Reshaping a nanobody interface against an FMN reductase

This site on the FMN reductase from Propionibacteriaceae poses a problem of mixed chemistry. Aliphatic side chains on its helices lie among arginines, threonines and acidic residues, so a binder has to cover nonpolar surface without leaving charged groups buried and unpaired. All structures and binding outcomes described here are computed predictions, not measurements.

Target sequence: MSSARQVVVVSGNPRPGSRTSTIATRLAAELGTPQVIELGELAPEFFAADSVAIDAARKSVAEADVLVVATPSYKGSFTGLLKVFLDGFGTGALAGRDVHPVVLAASPAHVGSTTEHLQVVLSELGLQVVPGLALTEEDLVRVDALIAEVAADER

Starting nanobody: QVQLQESGGGLVQPGGSLRLSCAASGSISSIFSMGWYRQVPGKERELVATIDIFGITYFADSARGRFTISRGNAKNTVYLQMNNLKPEDTAVYYCWSESISLTEPDTWGQGTQVTVSS

Predicted starting complex, target first:
Amino acid sequence: MSSARQVVVVSGNPRPGSRTSTIATRLAAELGTPQVIELGELAPEFFAADSVAIDAARKSVAEADVLVVATPSYKGSFTGLLKVFLDGFGTGALAGRDVHPVVLAASPAHVGSTTEHLQVVLSELGLQVVPGLALTEEDLVRVDALIAEVAADER
Amino acid sequence: QVQLQESGGGLVQPGGSLRLSCAASGSISSIFSMGWYRQVPGKERELVATIDIFGITYFADSARGRFTISRGNAKNTVYLQMNNLKPEDTAVYYCWSESISLTEPDTWGQGTQVTVSS
């Protein structure tokens, strides 16, 4: 029996093991016990009639104590892969949980737009959006310090 | 401007082991991840294993449980320990690196042949 919080990471990057995924996992490890959902591994199943794997992944999200939802910026927004996964939850279905968004983008403008777009969707699901990571490549050189700041603020 | 140099390939019997090494040079402070891909002639290059600056690893299903990946003390060298090798593991193995820069292309080594003779 674990006394540690269960932190579920949803990585919206199509490539498993991406910078997106591993930065989010590192943050989650400071918050509790991470469980990582690599949406890239689920991608072939999203348009099938039924998927046990996607159903299990959404159940894990619904049962999490804390969420970390991570995405690169594609076309100034979060990935379509992440959107199709999140669309499977009803409005307000995830109420009562904190979510730390993690956004990586090449430019500050795309970090800003992607973070804004993602926060709207996460809020529609009932999640309490709390401070996460909004990173350009310049920020990645000091990513350990930024992770520590987020973890310290949560207490 | 990272250059990657592989070593350690060769011929081995089924069930045997090999250790591949990859040394990075040049702009090594810019490396976020290193790892290994492999390619069988006529097929696409496939991921084998990666390790990032946090020490977090990822393994393809074909490698999980039999291979391990690690970094050297200076963090510019990566090792792939391959155990219980099978004829299906025969391929050219390429060292690979991913930059901290979100716009730079990945870097590839020249490849080292691994042959598992049955």
């Amino acid at each position: 029996m674990s006394s540690a919080r269960q932190v579920v990471v949803v990585s919206g990057n199509p490539r498993p093991g991406s910078r997106t995924s591993t930065i989010a996992t590192r943050l989650a490890a400071e918050l509790g016990t991470p469980q990582v959902i690599e949406l890239g591994e689920l991608a072939p199943e999203f348009f099938a009639a039924d998927s046990v794997a996607i159903d299990a992944a959404r159940k894990s999200v619904a049962e999490a104590d804390v969420l970390v939802v991570a995405t690169p910026s594609y076309k100034g927004s979060f990935t379509g892969l992440l959107k199709v996964f999140l669309d499977g939850f009803g409005t307000g279905a995830l109420a009562g949980r904190d979510v730390h968004p993690v956004v990586l983008a090449a430019s500050p403008a795309h970090v800003g737009s992607t973070t804004e777009h993602l926060q709207v969707v996460l809020s529609e699901l009932g999640l309490q959006v709390v401070p996460g990571l909004a990173l350009t490549e310049e920020d990645l050189v000091r990513v350990d310090a930024l992770i520590a700041e987020v973890a310290a603020d949560e207490r | 401007q990272v250059q990657l140099q592989e070593s350690g390939g060769g011929l081995v019997q089924p069930g045997g082991s090999l250790r591949l090494s990859c040394a990075a040079s040049g702009s090594i402070s810019s490396i976020f991840s290193m790892g290994w891909y492999r390619q069988v002639p006529g097929k696409e290059r496939e991921l084998v294993a990666t390790i990032d600056i946090f020490g977090i690893t990822y393994f393809a299903d074909s490698a999980r449980g039999r291979f391990t990946i690690s970094r050297g003390n200076a963090k510019n060298t990566v090792y792939l320990q391959m155990n219980n090798l099978k004829p299906e593991d025969t391929a050219v193995y390429y060292c690979w690196s991913e930059s901290i820069s979100l716009t730079e292309p990945d870097t590839w080594g020249q490849g080292t042949q691994v042959t598992v003779s049955s």

Numbering is sequential along each chain and follows no antibody scheme. In the starting model, Phe32 of CDR1 lies against target Arg19 and Ile23. CDR2 sets Asp52, Phe54 and Ile56 along the same helix, with Tyr58 beside the preceding loop. CDR3 runs from target Arg15 and Arg19 across to Glu137, Leu140 and Val141. Each mutant is made from and compared with the incumbent, the best design so far, and its replacements are carried forward only if it wins.

Phe54→Tyr/Leu102→Val is predicted to be strongly deleterious. In the incumbent, Phe54 touches target Ile23, Arg26, Val143 and Asp144, while Leu102 nestles among target Arg19, Leu104, Ala105, Ala106, Glu137 and Leu140. The mutant has no reliable modelled pose. An added hydroxyl could disturb the first patch and a shorter side chain could underfill the second, but their effects cannot be separated.

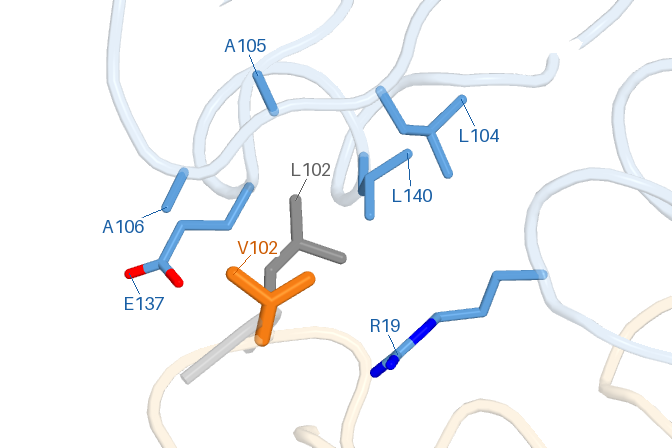
Leu102→Val, laid onto the incumbent's pose near target Arg19, Leu104 and Glu137, with the old side chain gray, the new one orange and target residues blue. The close-ups each come from a single predicted structure, whose polar contacts are dashed; a bond that most other predictions lack is treated as absent in the text.

Phe32→Gln/Glu98→Tyr is also predicted to be strongly deleterious. It removes both the ring that rests on target Arg19 and Ile23 and the carboxylate that forms salt bridges with target Arg15 and Arg19. Lost packing and lost charge pairing are both plausible causes, though the mutant cannot be placed with confidence.

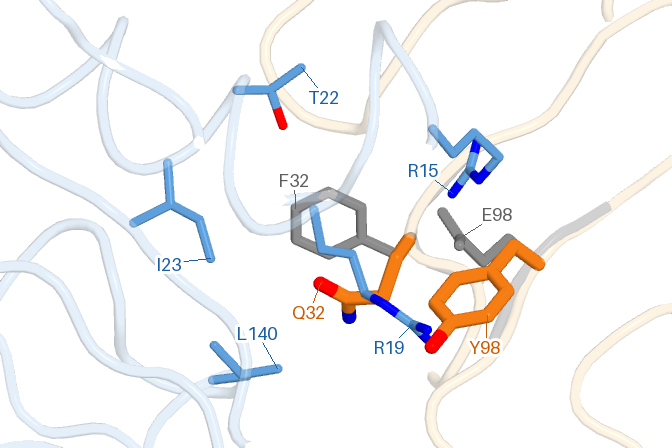
Phe32→Gln/Glu98→Tyr, laid onto the incumbent's pose beside target Arg15, Arg19 and Ile23.

Ile100→Tyr is predicted to be beneficial, and this mutant becomes the incumbent. The tyrosine lies on target Leu140 and Val141 just as the isoleucine does, while the neighbouring binder Ser101 loses its hydrogen bond to target Glu137. A broad ring may cover this nonpolar patch well, but the contacts alone do not explain the gain.

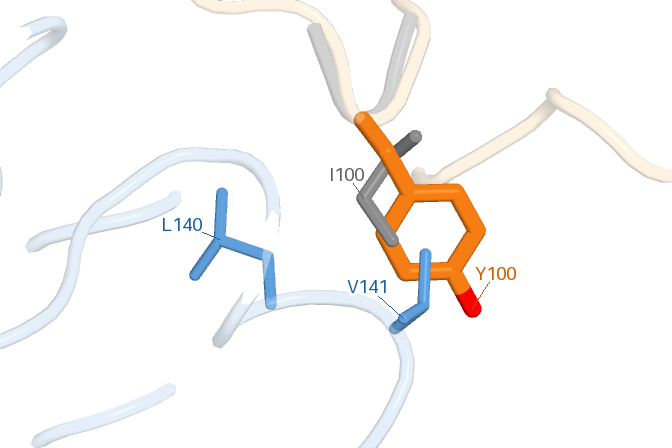
Ile100→Tyr beside target Leu140 and Val141.

For Phe54→Val/Tyr58→Asn, the predicted effect is severely deleterious. The incumbent's Phe54 spans two target helices, from Thr22, Ile23 and Arg26 to Val143 and Asp144. Its Tyr58 covers target Pro16 and Gly17 and hydrogen-bonds to target Glu41. No dependable pose emerges with both rings gone, perhaps because the smaller side chains cannot reach across these surfaces.

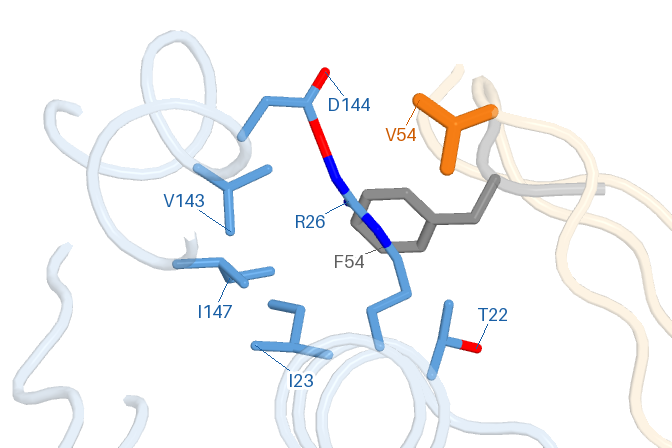
Phe54→Val among target Thr22, Ile23, Arg26, Val143 and Asp144.

Phe32→Tyr/Ile56→Leu is predicted to be highly deleterious, conservative as both replacements are. One adds a hydroxyl to the ring beside target Arg19 and Ile23. The other moves the branch point of a side chain that fits against target Thr22, Thr25 and Arg26. The resulting pose is uncertain, which suggests that at least one of these positions is sensitive to small changes.

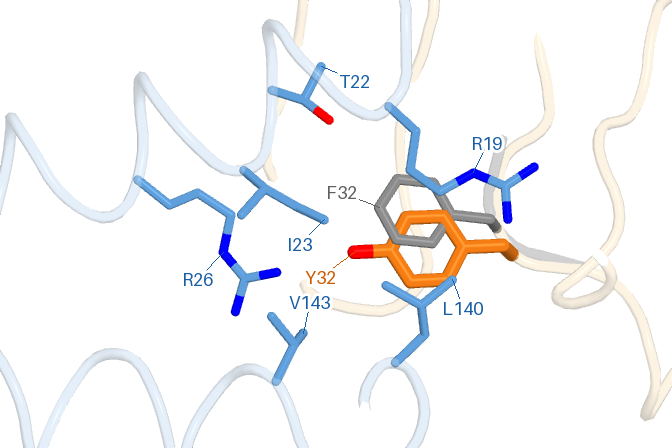
Phe32→Tyr near target Arg19, Thr22, Ile23 and Leu140.

A large deleterious effect is predicted for Phe54→Leu/Tyr100→Leu. Leu54 keeps target Ile23, Arg26 and Val143 but lets go of Thr22 and Asp144, and Leu100 reaches target Leu140 but not Val141. Binder Ser101 regains its hydrogen bond to target Glu137, which apparently cannot make up for the thinner packing.

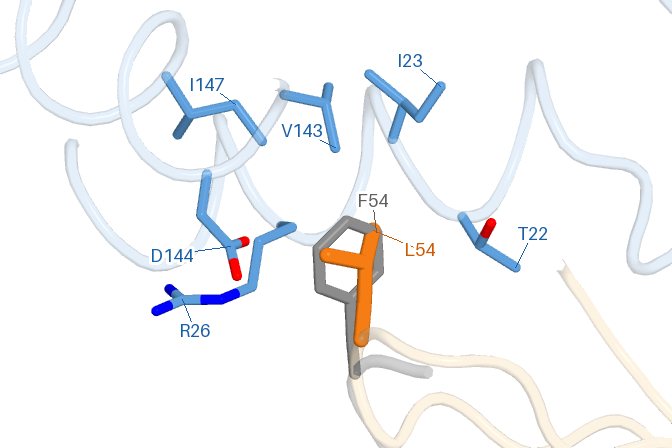
Phe54→Leu with target Thr22, Ile23, Arg26, Val143 and Asp144.

Leu102→Met/Thr103→Ser is predicted to be deleterious. Methionine still meets target Leu104, Ala105, Ala106 and Glu137, but no longer touches target Arg19 or Leu140. The backbone hydrogen bonds from binder positions 102 and 103 to target Glu137 disappear, and binder Ser101 trades its backbone bond to target Arg19 for a hydrogen bond to that glutamate. The pair seems to unsettle the seating of the CDR3 main chain.

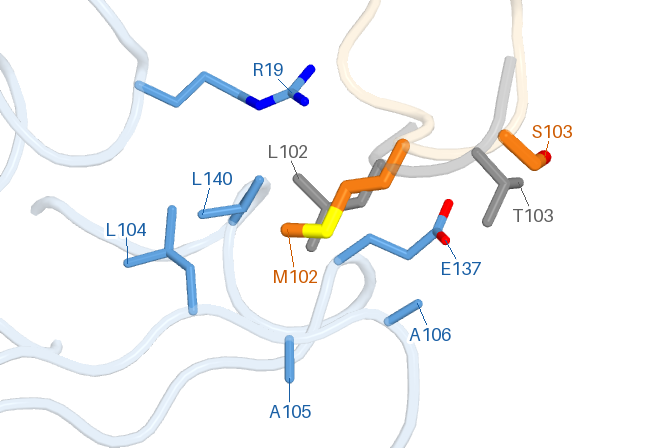
Leu102→Met/Thr103→Ser beside target Arg19, Leu104, Ala105, Ala106 and Glu137.

Phe54→Leu on its own is predicted to be strongly deleterious. Contact with target Thr22 and Asp144 is lost again, while that with Ile23, Arg26 and Val143 remains. This replacement is therefore enough to cause a large setback without any change at binder position 100. In these surroundings, leucine probably fills the space between the helices less well than the ring.

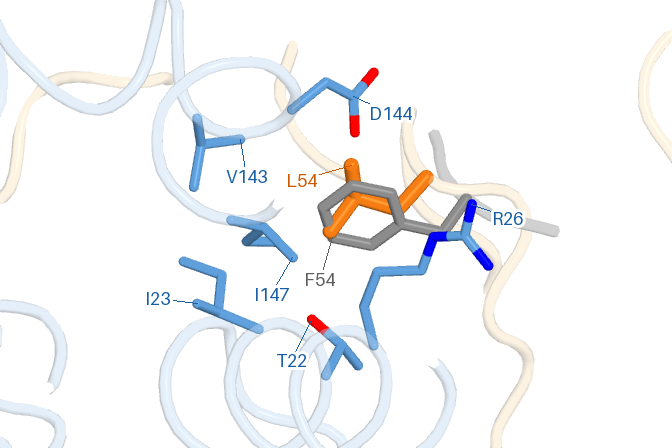
Phe54→Leu near target Thr22, Ile23, Arg26, Val143, Asp144 and Ile147.

With Glu98→Trp, the prediction is severely deleterious. The glutamate pairs with both target Arg15 and Arg19, whereas the tryptophan mutant yields no trustworthy pose. An indole can stack on arginine, but here it presumably adds bulk where a negative charge is more useful.

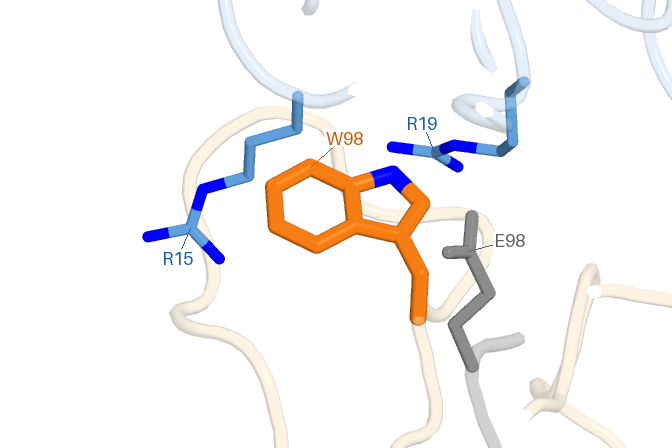
Glu98→Trp beside target Arg15 and Arg19.

Trp96→Lys is likewise predicted to be strongly deleterious. The incumbent's tryptophan lies against target Arg15, offering an aromatic surface to a cationic side chain. Lysine would remove that surface and bring a like charge close. Repulsion is a reasonable inference, although there is no reliable pose in which to check it.

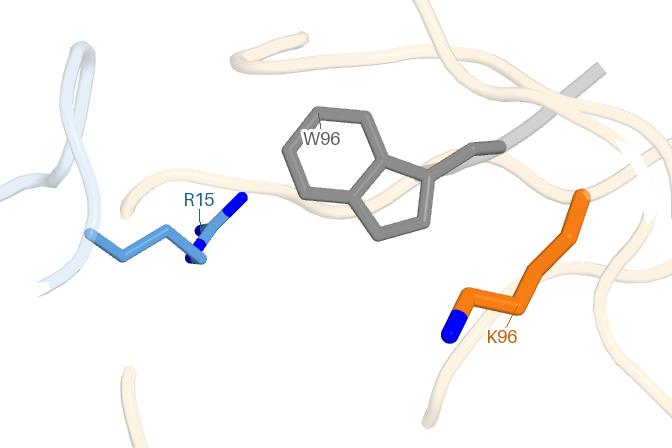
Trp96→Lys next to target Arg15.

Asp52→Asn/Tyr100→Met is predicted to be highly deleterious. In the incumbent, Asp52 touches and hydrogen-bonds to target Thr22, and Tyr100 covers target Leu140 and Val141. Asparagine can still form hydrogen bonds and methionine suits nonpolar surfaces, yet the mutant's placement is unresolved. The contacts do not reveal which replacement is responsible.

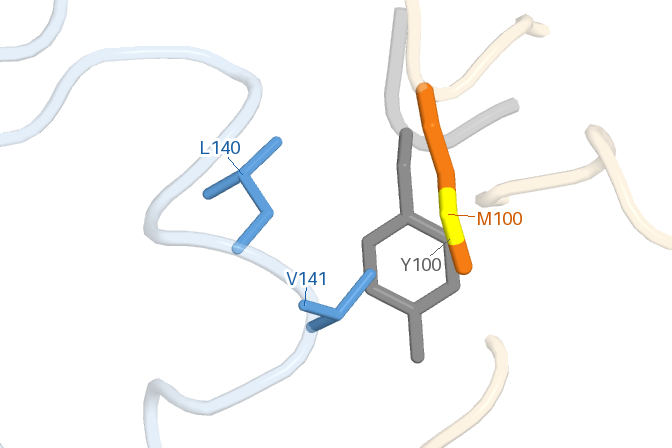
Tyr100→Met beside target Leu140 and Val141.

The predicted effect of Glu98→Thr is deleterious. Short and uncharged, threonine only grazes target Arg15 and Arg19, and the glutamate's salt bridges vanish. Binder Trp96 also comes away from target Arg15, which pairs with binder Asp106 instead. That substitute salt bridge may soften the loss, but the result again points to a need for an acid at position 98.

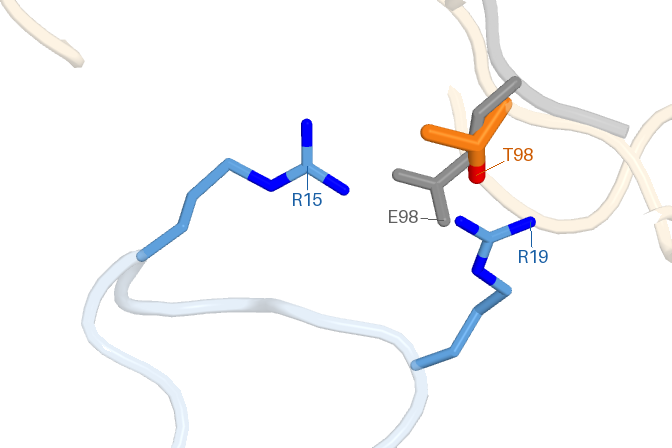
Glu98→Thr with target Arg15 and Arg19.

Ile56→Thr is predicted to be strongly deleterious. Isoleucine rests on target Thr22, Thr25 and Arg26, of which threonine retains only Arg26. The loosening spreads through CDR2: Asp52 stops packing against target Thr22, and Phe54 leaves target Ile23. Binder Ser101 recovers its hydrogen bond to target Glu137. A hydroxyl appears to be a poor substitute for hydrocarbon on this face of the helix.

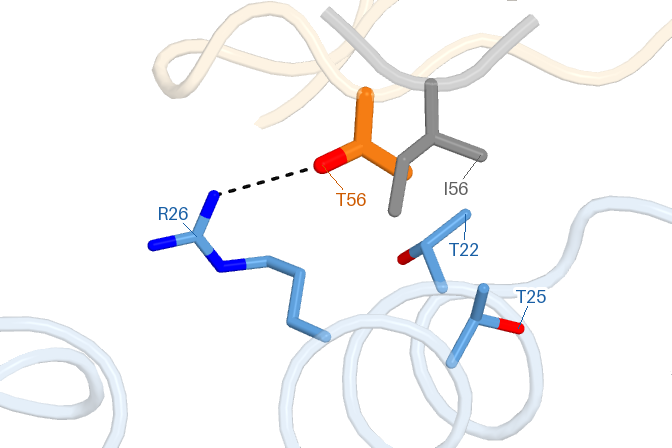
Ile56→Thr near target Thr22, Thr25 and Arg26.

Asp52→Ser/Phe54→Leu is predicted to be beneficial, and both replacements join Tyr100 in the incumbent. Ser52 touches target Thr22 without the aspartate's hydrogen bond. Leu54 lacks the ring's contact with target Asp144, but now reaches Thr22 as well as Ile23, Arg26 and Val143. Binder Phe32 also gains target Thr22, while binder Leu102 loses target Leu140. This mutant differs from Phe54→Leu alone only at position 52, so serine is what reverses that outcome. The smaller, neutral residue may let its neighbours settle closer to the helix, though its effect alongside Phe54 is untested.

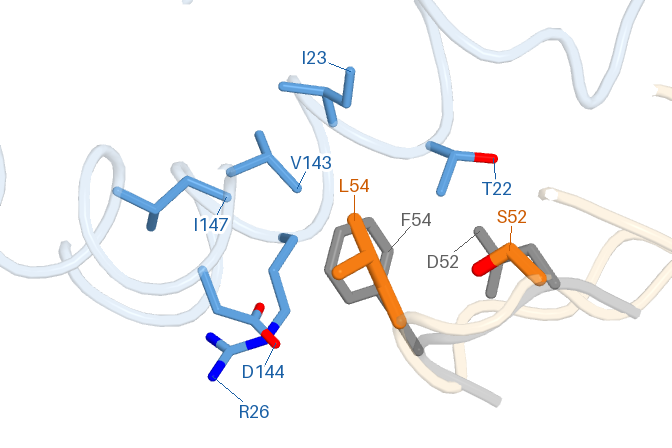
Asp52→Ser/Phe54→Leu among target Thr22, Ile23, Arg26 and Val143.

For Leu54→Tyr/Leu102→Phe, the prediction is strongly deleterious. Tyr54 gains a hydrogen bond to target Asp144 but gives up target Ile23 and Val143. Phe102 keeps the leucine's partners and adds target Thr136 and Leu140, while binder Tyr100 slips off target Val141. The lost nonpolar packing may outweigh these additions, though neither ring can be blamed individually.

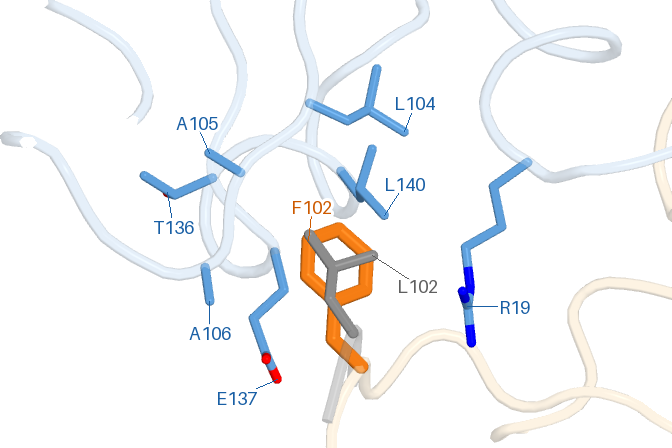
Leu102→Phe beside target Arg19, Leu104, Thr136, Glu137 and Leu140.

Ile56→Val/Tyr100→Asn is predicted to be beneficial, and both replacements are kept. Valine preserves the contacts with target Thr22, Thr25 and Arg26. It is about the size of threonine, which suggests that polarity was the trouble with Thr56, although the neighbouring residues have since changed. Asn100 touches target Leu140 but not Val141, and binder Phe32 now reaches that leucine too. The new ring contact may contribute, but the gain cannot be assigned to either replacement alone.

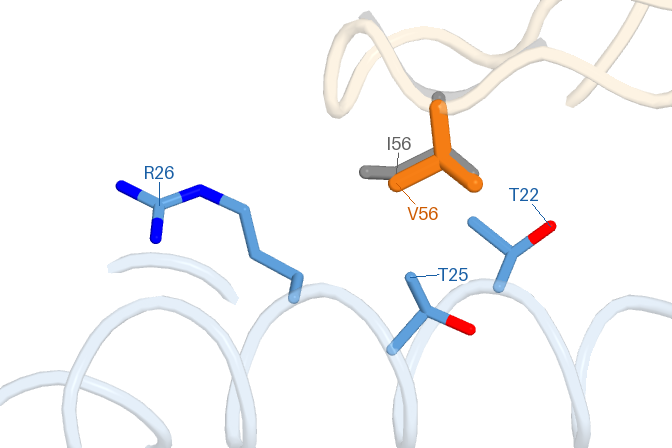
Ile56→Val with target Thr22, Thr25 and Arg26.

The best design overall carries Asp52→Ser/Phe54→Leu/Ile56→Val/Ile100→Asn. Together these replacements are predicted to be strongly beneficial relative to the start, and the interface is modelled with confidence.

Final nanobody: QVQLQESGGGLVQPGGSLRLSCAASGSISSIFSMGWYRQVPGKERELVATISILGVTYFADSARGRFTISRGNAKNTVYLQMNNLKPEDTAVYYCWSESNSLTEPDTWGQGTQVTVSS

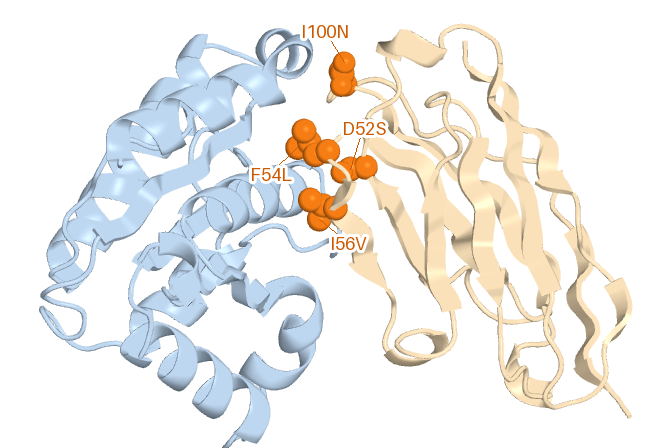
The whole final complex, with the target pale blue, the binder pale orange and the side chains that differ from the start as orange spheres.

The predictions favor a binder that meets target Arg15 and Arg19 with an acid and aromatic rings: Glu98 pairing with both, Trp96 against the first and Phe32 against the second. They also favor keeping Leu102 against the target's Leu104 to Ala106 stretch, with the CDR3 backbone hydrogen-bonded to target Arg19 and Glu137. Tyr58 remains a partner for target Glu41, which in the final model also forms a salt bridge with framework Arg64 and lies close to the like-charged binder Asp61. Support for Phe32, Tyr58 and Leu102 is less direct, since each is replaced only in double mutants.

Along the target helix from Thr22 to Arg26, the preferred arrangement is compact: a small Ser52 together with Leu54, and a nonpolar, beta-branched valine or isoleucine at 56. Binder position 100 shows no simple rule, as both tyrosine and asparagine appear in improved designs. The predictions argue against removing the acid at 98, placing a positive charge at 96, making 56 polar, or using Leu54 while Asp52 remains. They also give little reason to trade nonpolar packing for an extra hydrogen bond to target Glu137 or Asp144.